# Fitting a minibinder to an RTX toxin-activating acyltransferase

How does a small protein grip a surface that is already comfortable in water? This site on the RTX toxin-activating lysine-acyltransferase from Pseudomonadota mixes acidic side chains, histidines and polar loops with a few nonpolar patches. A binder that covers polar groups has to make up for the water it displaces, so both shape and hydrogen bonding matter.

The target sequence: MPITPPLNIISPKLYPNEQWNESEALGAITWLWYQSPTHRQVPIVEMMTYVLPVLKNGQFALFCKGSQPIGYISWAYFDEVAQAHYLQSDRHLRDNSDWNCGDNIWLIQWFAPLGHSHQMRLAVRRLFPNTTVRALYHKGSDKGLRILTFKT

The starting minibinder, 84 residues long: MSAAELAERVIRRLRALVEDEDARLYLDAVAAGVREQFAKRGSRFLRDPDESADDVINVFPPSRKPAILRRALREALEEVRREQ

The two are predicted to dock like this:
Amino acid sequence: MPITPPLNIISPKLYPNEQWNESEALGAITWLWYQSPTHRQVPIVEMMTYVLPVLKNGQFALFCKGSQPIGYISWAYFDEVAQAHYLQSDRHLRDNSDWNCGDNIWLIQWFAPLGHSHQMRLAVRRLFPNTTVRALYHKGSDKGLRILTFKT
Amino acid sequence: MSAAELAERVIRRLRALVEDEDARLYLDAVAAGVREQFAKRGSRFLRDPDESADDVINVFPPSRKPAILRRALREALEEVRREQ
């Protein structure tokens, strides 16, 4: 099995003393969206609705192999109302305040269009030590919403 | 009928079914997903409209109106399935 070089991670939460550039991060994330045939068709105004709040709040981890972006993780801090709405609406955040209004940690995007999802998994424990993190999971034809829970 | 022709029939019905302006912003993205699914699966993509709509819509990042898009795609798939 080939040995994969370590990933460079850009994340204000993991590395609060490292400088990063919002426009560069947005460019990398935009390039990642372009690698997906479905994501590239989403209007830029909609992409910015999901991406800009996490860049402004530092609620992301952007993964690169060298200079090449390979994926990112983003999350929200829900209060009970935002959490209930997100579940009831099948993943809708009502406005910018839903991104950071409480203590419930929810993964919103786990986006690895080039196939590096497993390499990103270890960062969750570093991002959220000794806590509970949730994600919403849809499974096939059962139409059920499943909540994935990670205790770190 | 070819996978490409089936995809375009579903997409045409989908575009006619979605009136909500926010949902309409995503129609090109949904169409891309439909084309990918028909290319992979052919007419089998029509077999279960509920599951097939989920397969397309659940790939998207959080959107404003996923329920509207899911429901419209399911109906478009069902209509095309009934014609086959």

Every structure here is computed, and the effect of each mutation is inferred from a prediction of the interface, with nothing measured in the lab. Each candidate is built on the running best and compared with it.

## Y26→K/N58→D

What happens when two neutral binder residues become charged? Predicted binding is far weaker. Originally, Y26 lies against the target's V42 and E46 and hydrogen-bonds to E46, while binder N58 touches target H138. The mutant has no reliable placement. Lysine could complement the glutamate, but it lacks tyrosine's broad ring, and either mutation may be responsible.

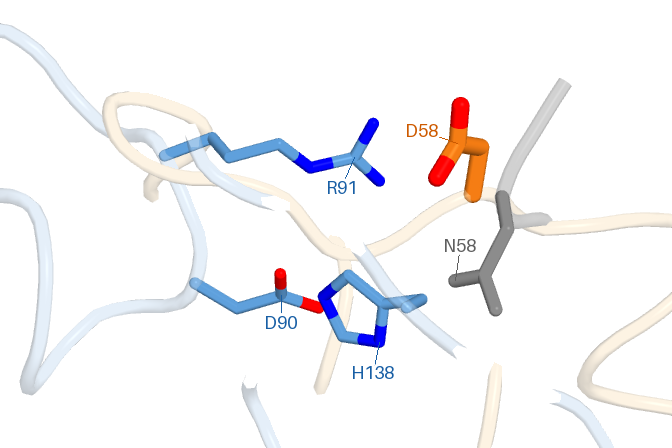
N58→D overlaid on the earlier pose, with the old side chain gray, the new one orange and target D90, R91 and H138 blue. The close-ups each come from a single predicted structure, whose polar contacts are dashed; the discussion ignores those that don't recur across predictions.

## Y26→W/R70→Q

How does a larger ring fare alongside the loss of a charge? This candidate comes out far behind in the prediction. Binder R70 starts with a salt bridge to target D90, though it also sits near the positive target R91. Glutamine gives up both attraction and repulsion. With no dependable complex, the tryptophan's fit cannot be judged.

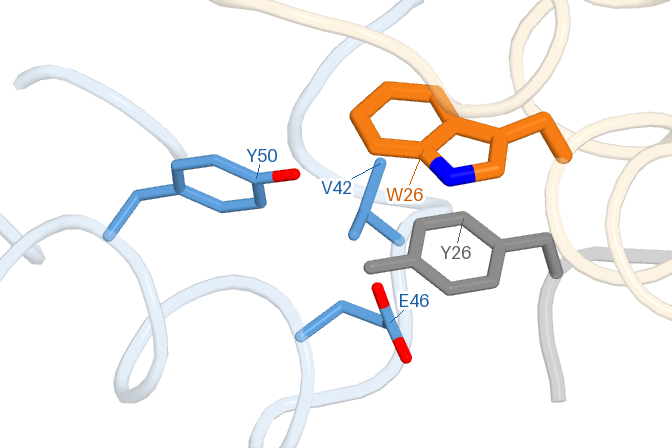
Y26→W with target V42, E46 and Y50.

## R64→I/R70→M

Can nonpolar side chains stand in for two arginines? Computed binding goes down sharply. In the running best, R64 pairs with target E46 and leans on target H92, while R70 pairs with target D90. Neither replacement can form a salt bridge, which may explain why the binder finds no clear position.

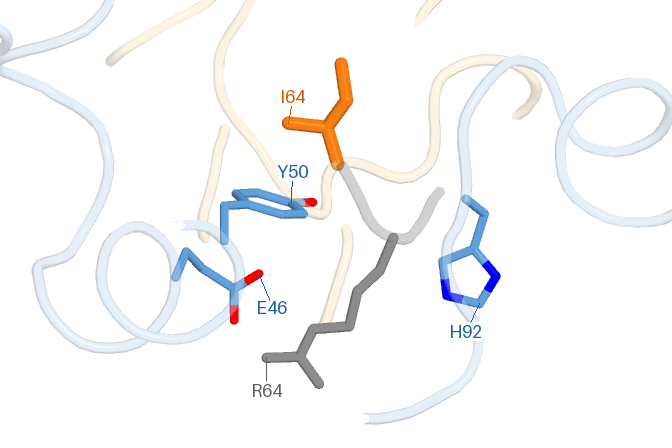
R64→I overlaid on the earlier pose, with target E46, Y50 and H92.

## P61→F/P66→A

What does replacing two prolines do? Predicted binding is greatly reduced. The binder's loop residue P61 rests on target W33 and H39, and its helical P66 meets target D90. No convincing arrangement emerges afterward. Proline restricts the backbone, so added flexibility could matter, as could the bulk of phenylalanine.

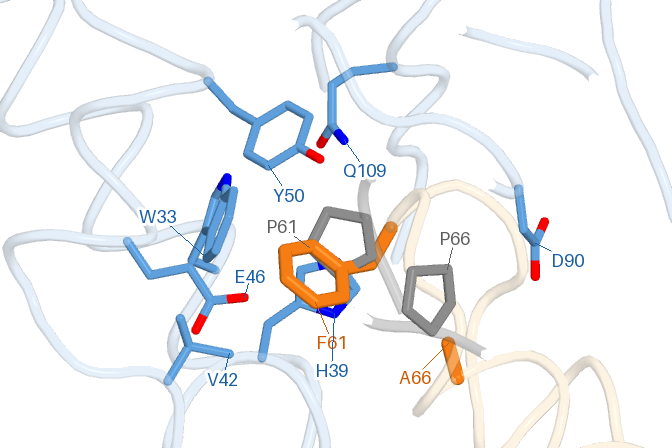
P61→F/P66→A with target W33, H39, V42, E46, Y50, D90 and Q109.

## E51→V/P66→Q

And if P66 becomes glutamine while E51 becomes valine? Computed binding drops steeply. Binder E51 only grazes target G140, so disturbing the proline's contact with target D90 is a tempting explanation. However, the mutant's placement is uncertain, and the contacts do not settle the cause.

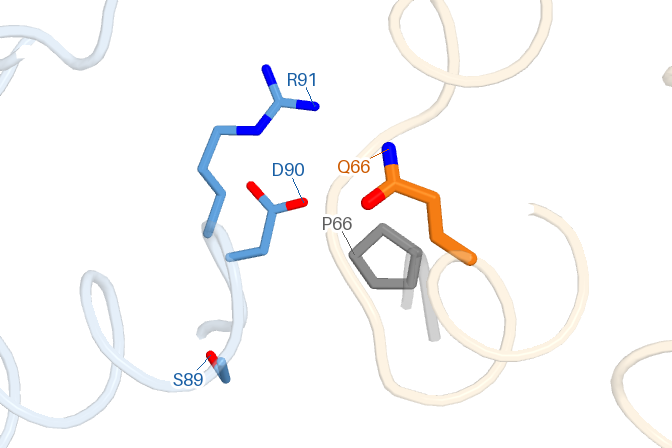
P66→Q with target S89, D90 and R91.

## D22→E/A67→S

Does it matter if two positions without stable target contacts change? The candidate comes out ahead in the prediction. Binder E22 stays uninvolved, like the aspartate before it, but S67 now hydrogen-bonds to target D90. Serine offers the carboxylate a hydroxyl with little added bulk, a plausible benefit, although it is not tested alone. Both mutations join the running best.

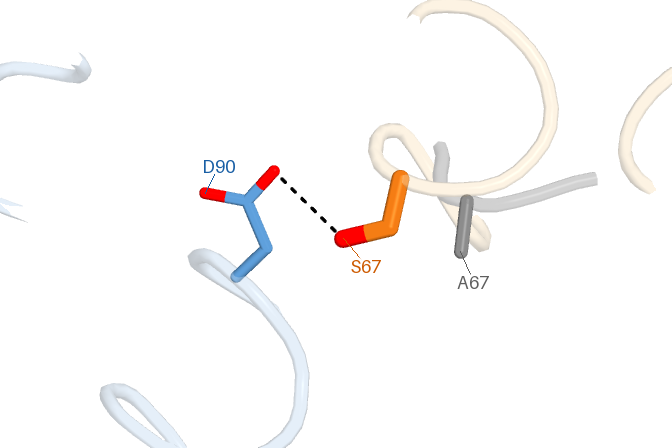
A67→S with target D90.

## Y26→W/K65→P

How does tryptophan do when paired with a new proline? Predicted binding is much weaker. Binder K65 has no persistent partner to lose, yet the mutant cannot be placed with confidence. Proline may distort the beginning of helix 5, or the larger ring may upset the contact with target V42 and E46.

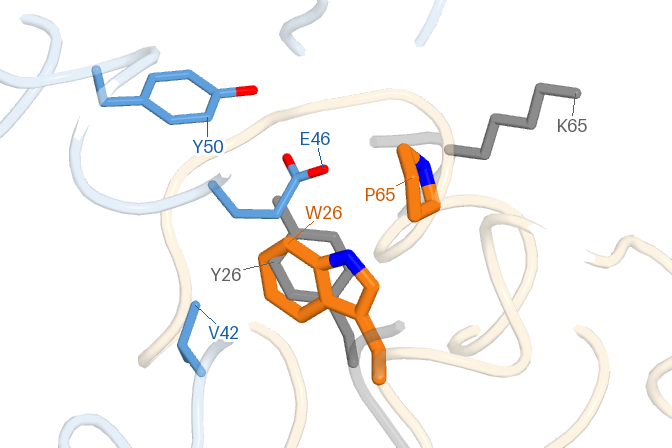
Y26→W/K65→P with target V42, E46 and Y50.

## D28→N/K65→P

What if that proline comes with asparagine at 28? This pair lands far behind in the prediction. Binder N28 settles against target Q41, which D28 only brushed, and P65 makes no lasting contact. Nearby, binder R64 loses its salt bridge to target E46, and S67 its hydrogen bond to target D90, although P62 gains packing. These changes flank the proline, suggesting a backbone effect.

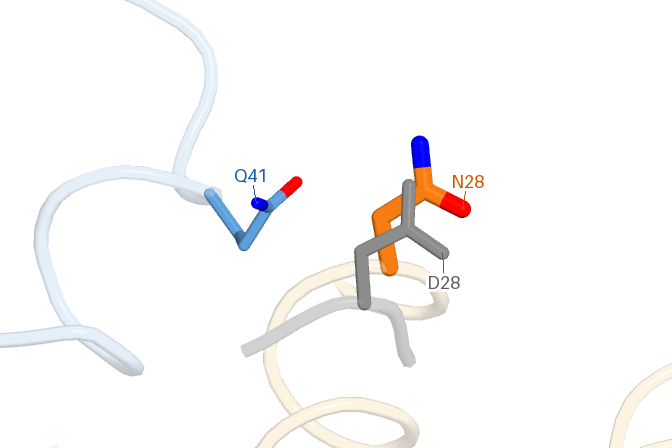
D28→N with target Q41.

## Y26→W/D28→N

What do tryptophan and asparagine do without the proline? Computed binding goes down. Binder W26 still covers target V42 and E46 but lacks tyrosine's hydrogen bond, and N28 hardly reaches target Q41. The binder shifts: its D55 gains a hydrogen bond to target H138, while its D54 and N58 lose theirs to the target backbone at G140 and H138. That appears to be a poor trade.

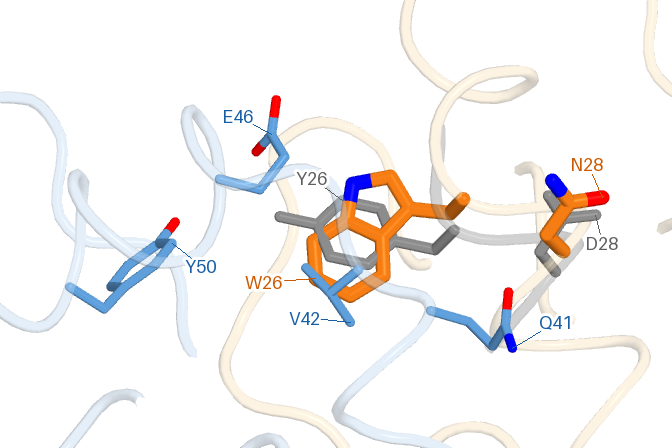
Y26→W/D28→N with target Q41, V42, E46 and Y50.

## Y26→E/D50→H

Can the binder gain an acid at 26 and give one up at 50? Predicted binding is severely reduced. Glutamate would put negative charge beside target E46, where tyrosine supplied a hydrogen bond, and histidine replaces an aspartate bonded to target S141. Both could hurt, but there is no trustworthy complex to inspect.

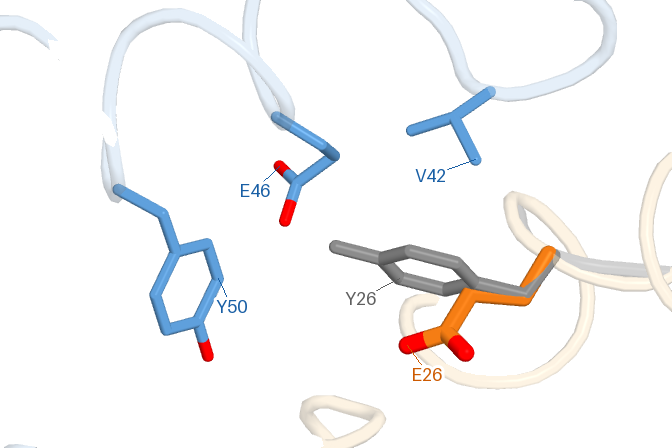
Y26→E overlaid on the earlier pose, with target V42, E46 and Y50.

## Y26→W/P66→L

What about tryptophan with leucine at 66? Predicted binding is far stronger, and this becomes the running best. Binder W26 keeps tyrosine's contacts with target V42 and E46, including a hydrogen bond to E46, and also reaches target Y50. Its indole suits this patch by combining a wide face with an NH donor.

Binder L66 gives up proline's contact with target D90. Elsewhere, binder V59 gains a backbone hydrogen bond to target H39, while binder P61 leaves target W33, H39 and V42. Since tryptophan loses with other partners, leucine may let the binder settle in a way that accommodates it. The credit belongs to the pair.

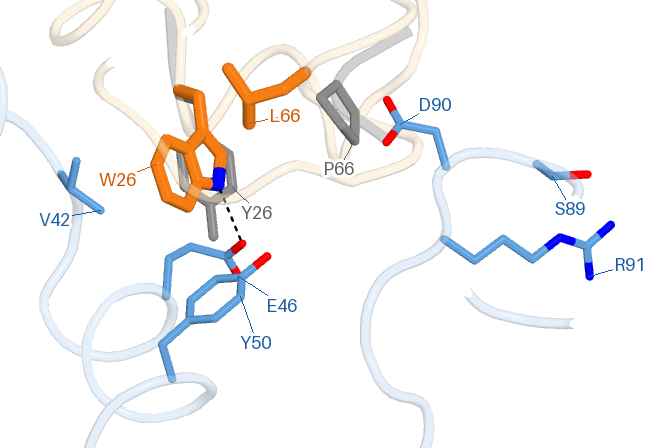
Y26→W/P66→L with target V42, E46, Y50, S89, D90 and R91.

## P62→E/S63→Q

Will the binder's loop take longer polar side chains? Computed binding falls a long way. Binder P62 sits against target L136, while S63 skims target Y50, D90 and H92. The mutant has no well-defined docking position, perhaps because glutamate both loosens the loop and brings charge to a nonpolar contact.

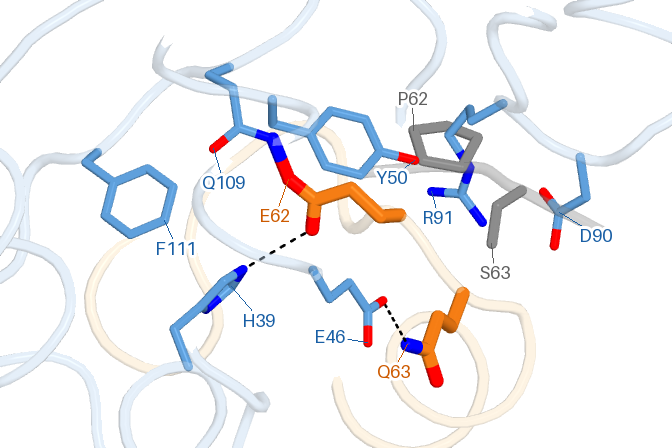
P62→E/S63→Q with target H39, E46, Y50, D90, R91, Q109 and F111.

## I57→V/R70→A

What comes of shortening two side chains? Predicted binding is essentially unchanged, and the running best stays. Binder V57 retains isoleucine's contact with target H138. R70 by now lies along target H138 and S141 and hydrogen-bonds to the backbone of G140, whereas alanine makes only glancing contact. Binder R74 moves against target S141, possibly compensating.

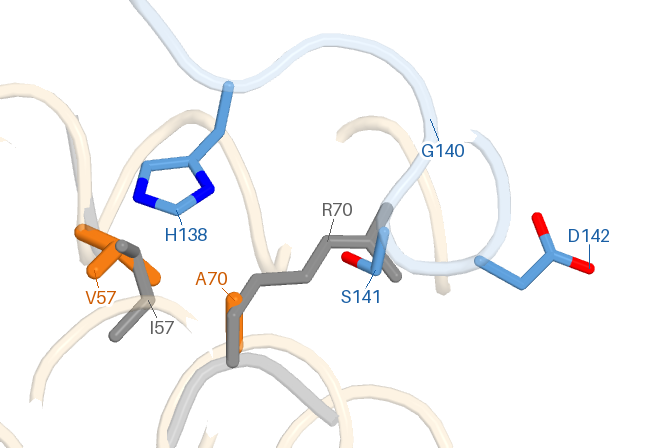
I57→V/R70→A with target H138, G140, S141 and D142.

## A29→N/R64→H

How are asparagine at 29 and histidine at 64 received? The prediction puts them far behind. Binder A29 nestles against target Q41, and R64 now shares a backbone-to-backbone hydrogen bond with target D90. Histidine could in principle keep that bond, so crowding at 29 is plausible, but the mutant's geometry is too uncertain to tell.

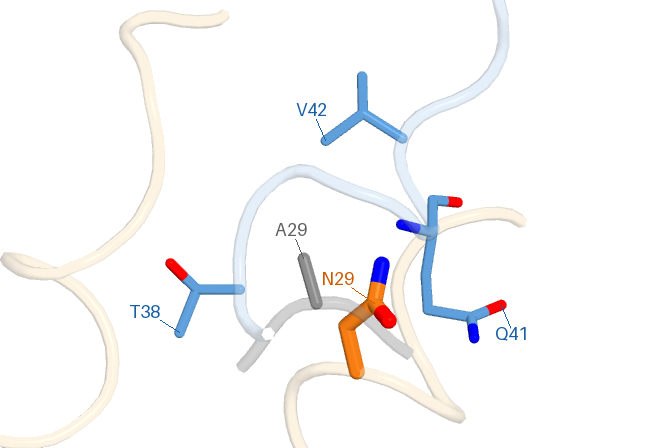
A29→N with target T38, Q41 and V42.

## A29→S/L66→K

What about the smaller serine at 29, with lysine at 66? Predicted binding is again much weaker, and no reliable complex forms in the model. Serine adds a hydroxyl where alanine meets target Q41. Lysine adds charge at a position with no regular partner, so lost contacts alone do not explain the result.

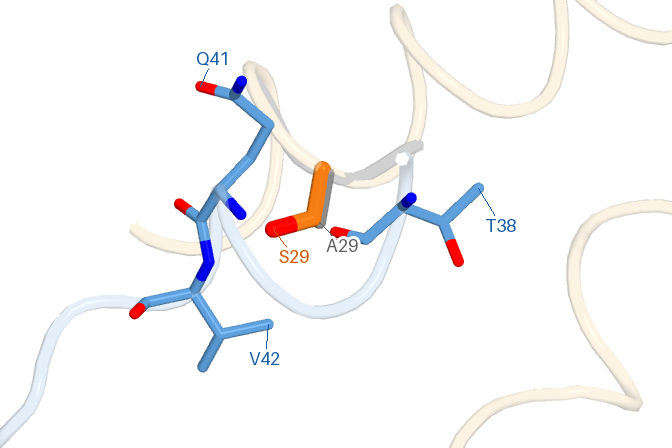
A29→S overlaid on the earlier pose, with target T38, Q41 and V42.

## L25→A/D28→N

What follows from trimming a leucine and neutralizing a nearby aspartate? Computed binding goes down substantially. Binder L25 rests against target E46, whereas alanine merely grazes target P43. Binder N28 draws closer to target Q41, but the pose moves, and W26 loses its hydrogen bond to target E46 and its contact with Y50. Leucine may help hold the tryptophan in register.

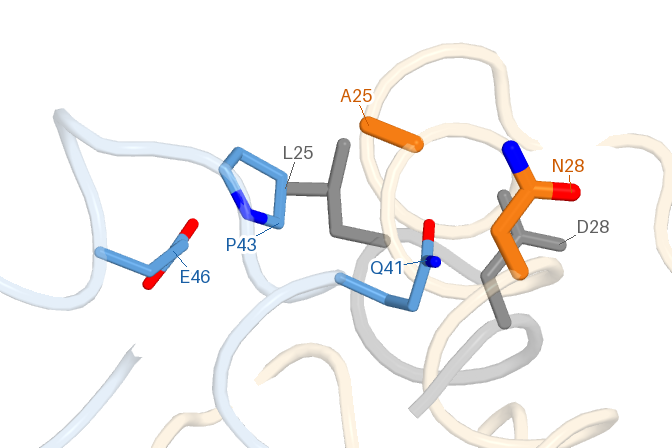
L25→A/D28→N with target Q41, P43 and E46.

## I57→F/P62→Y

Is there room for two more aromatic rings? This candidate falls far behind in the prediction. Binder residue 57 trades packing on target H138 for a backbone hydrogen bond to target R91, and residue 62 leaves target L136 for Y50, R91 and H92. As the binder repositions, its W26 loses target Y50 and the hydrogen bond to E46. The new contacts apparently cannot repay those losses.

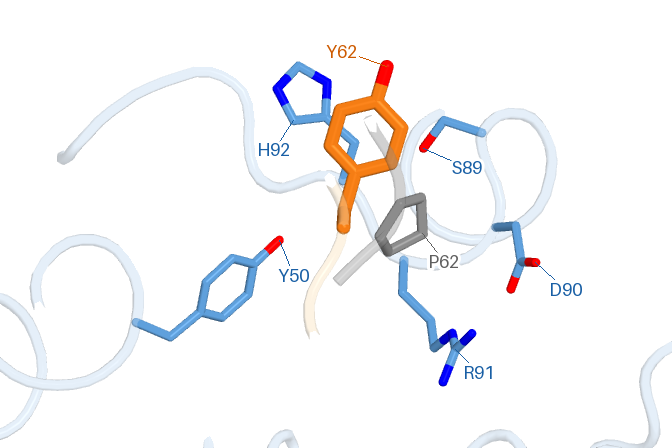
P62→Y with the old binder overlaid on the new pose, beside target Y50, S89, D90, R91 and H92.

## A32→Y/V59→Y

How do tyrosines fare at 32 and 59? Predicted binding is heavily reduced. Binder A32 touches target T38, and V59 lies against target H39, bonding to it through the backbone. The mutant has no credible placement, possibly because large rings hold these closely fitted surfaces apart.

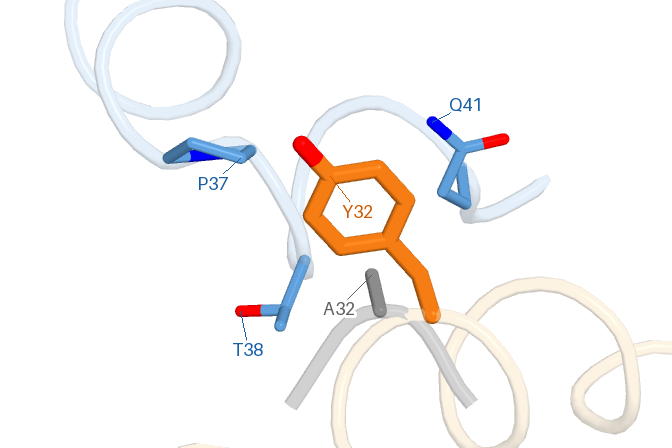
A32→Y with target P37, T38 and Q41.

## D22→E/Y26→W/P66→L/A67→S together

The best design overall carries these four mutations. Its predicted binding is far stronger than that of the starting design, and its interface is modelled with confidence.

Its sequence: MSAAELAERVIRRLRALVEDEEARLWLDAVAAGVREQFAKRGSRFLRDPDESADDVINVFPPSRKLSILRRALREALEEVRREQ

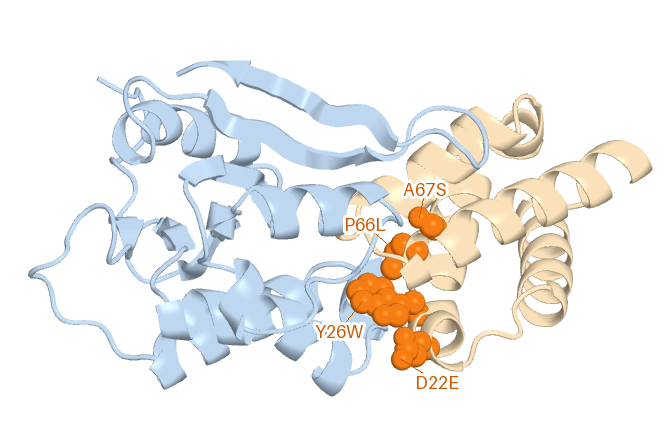
The whole final complex, with the target pale blue, the binder pale orange and the mutated side chains as orange spheres.

## What this target wants from a binder

The predictions favor a well-supported contact around target E46. Binder position 26 supplies an aromatic ring with a hydrogen-bond donor, at best tryptophan accompanied by L66. Binder L25 adds nonpolar packing, and K65 forms a salt bridge to the same glutamate in the final model. At target D90, the favored arrangement uses the small hydroxyl of binder S67 and the backbone of R64.

Compact side chains appear to suit the other close contacts: binder A29 and A32 against target Q41 and T38, V59 against target H39, and prolines 61 and 62 against target Y50, Q109 and L136. Along target H138 to G140, the binder's polar D54 and N58 bond to the backbone, while position 57 accepts isoleucine or valine. Binder R70 seems dispensable in this pose, at least alongside V57.

The predictions disfavor candidates with charge at binder position 26, proline at 65, asparagine at 28, a shortened 25, or extra bulk at 29, 32, 59, 61 and 62. Every mutation here comes with a partner, so these preferences are provisional, and Y26→W shows how much a result can depend on the change that accompanies it.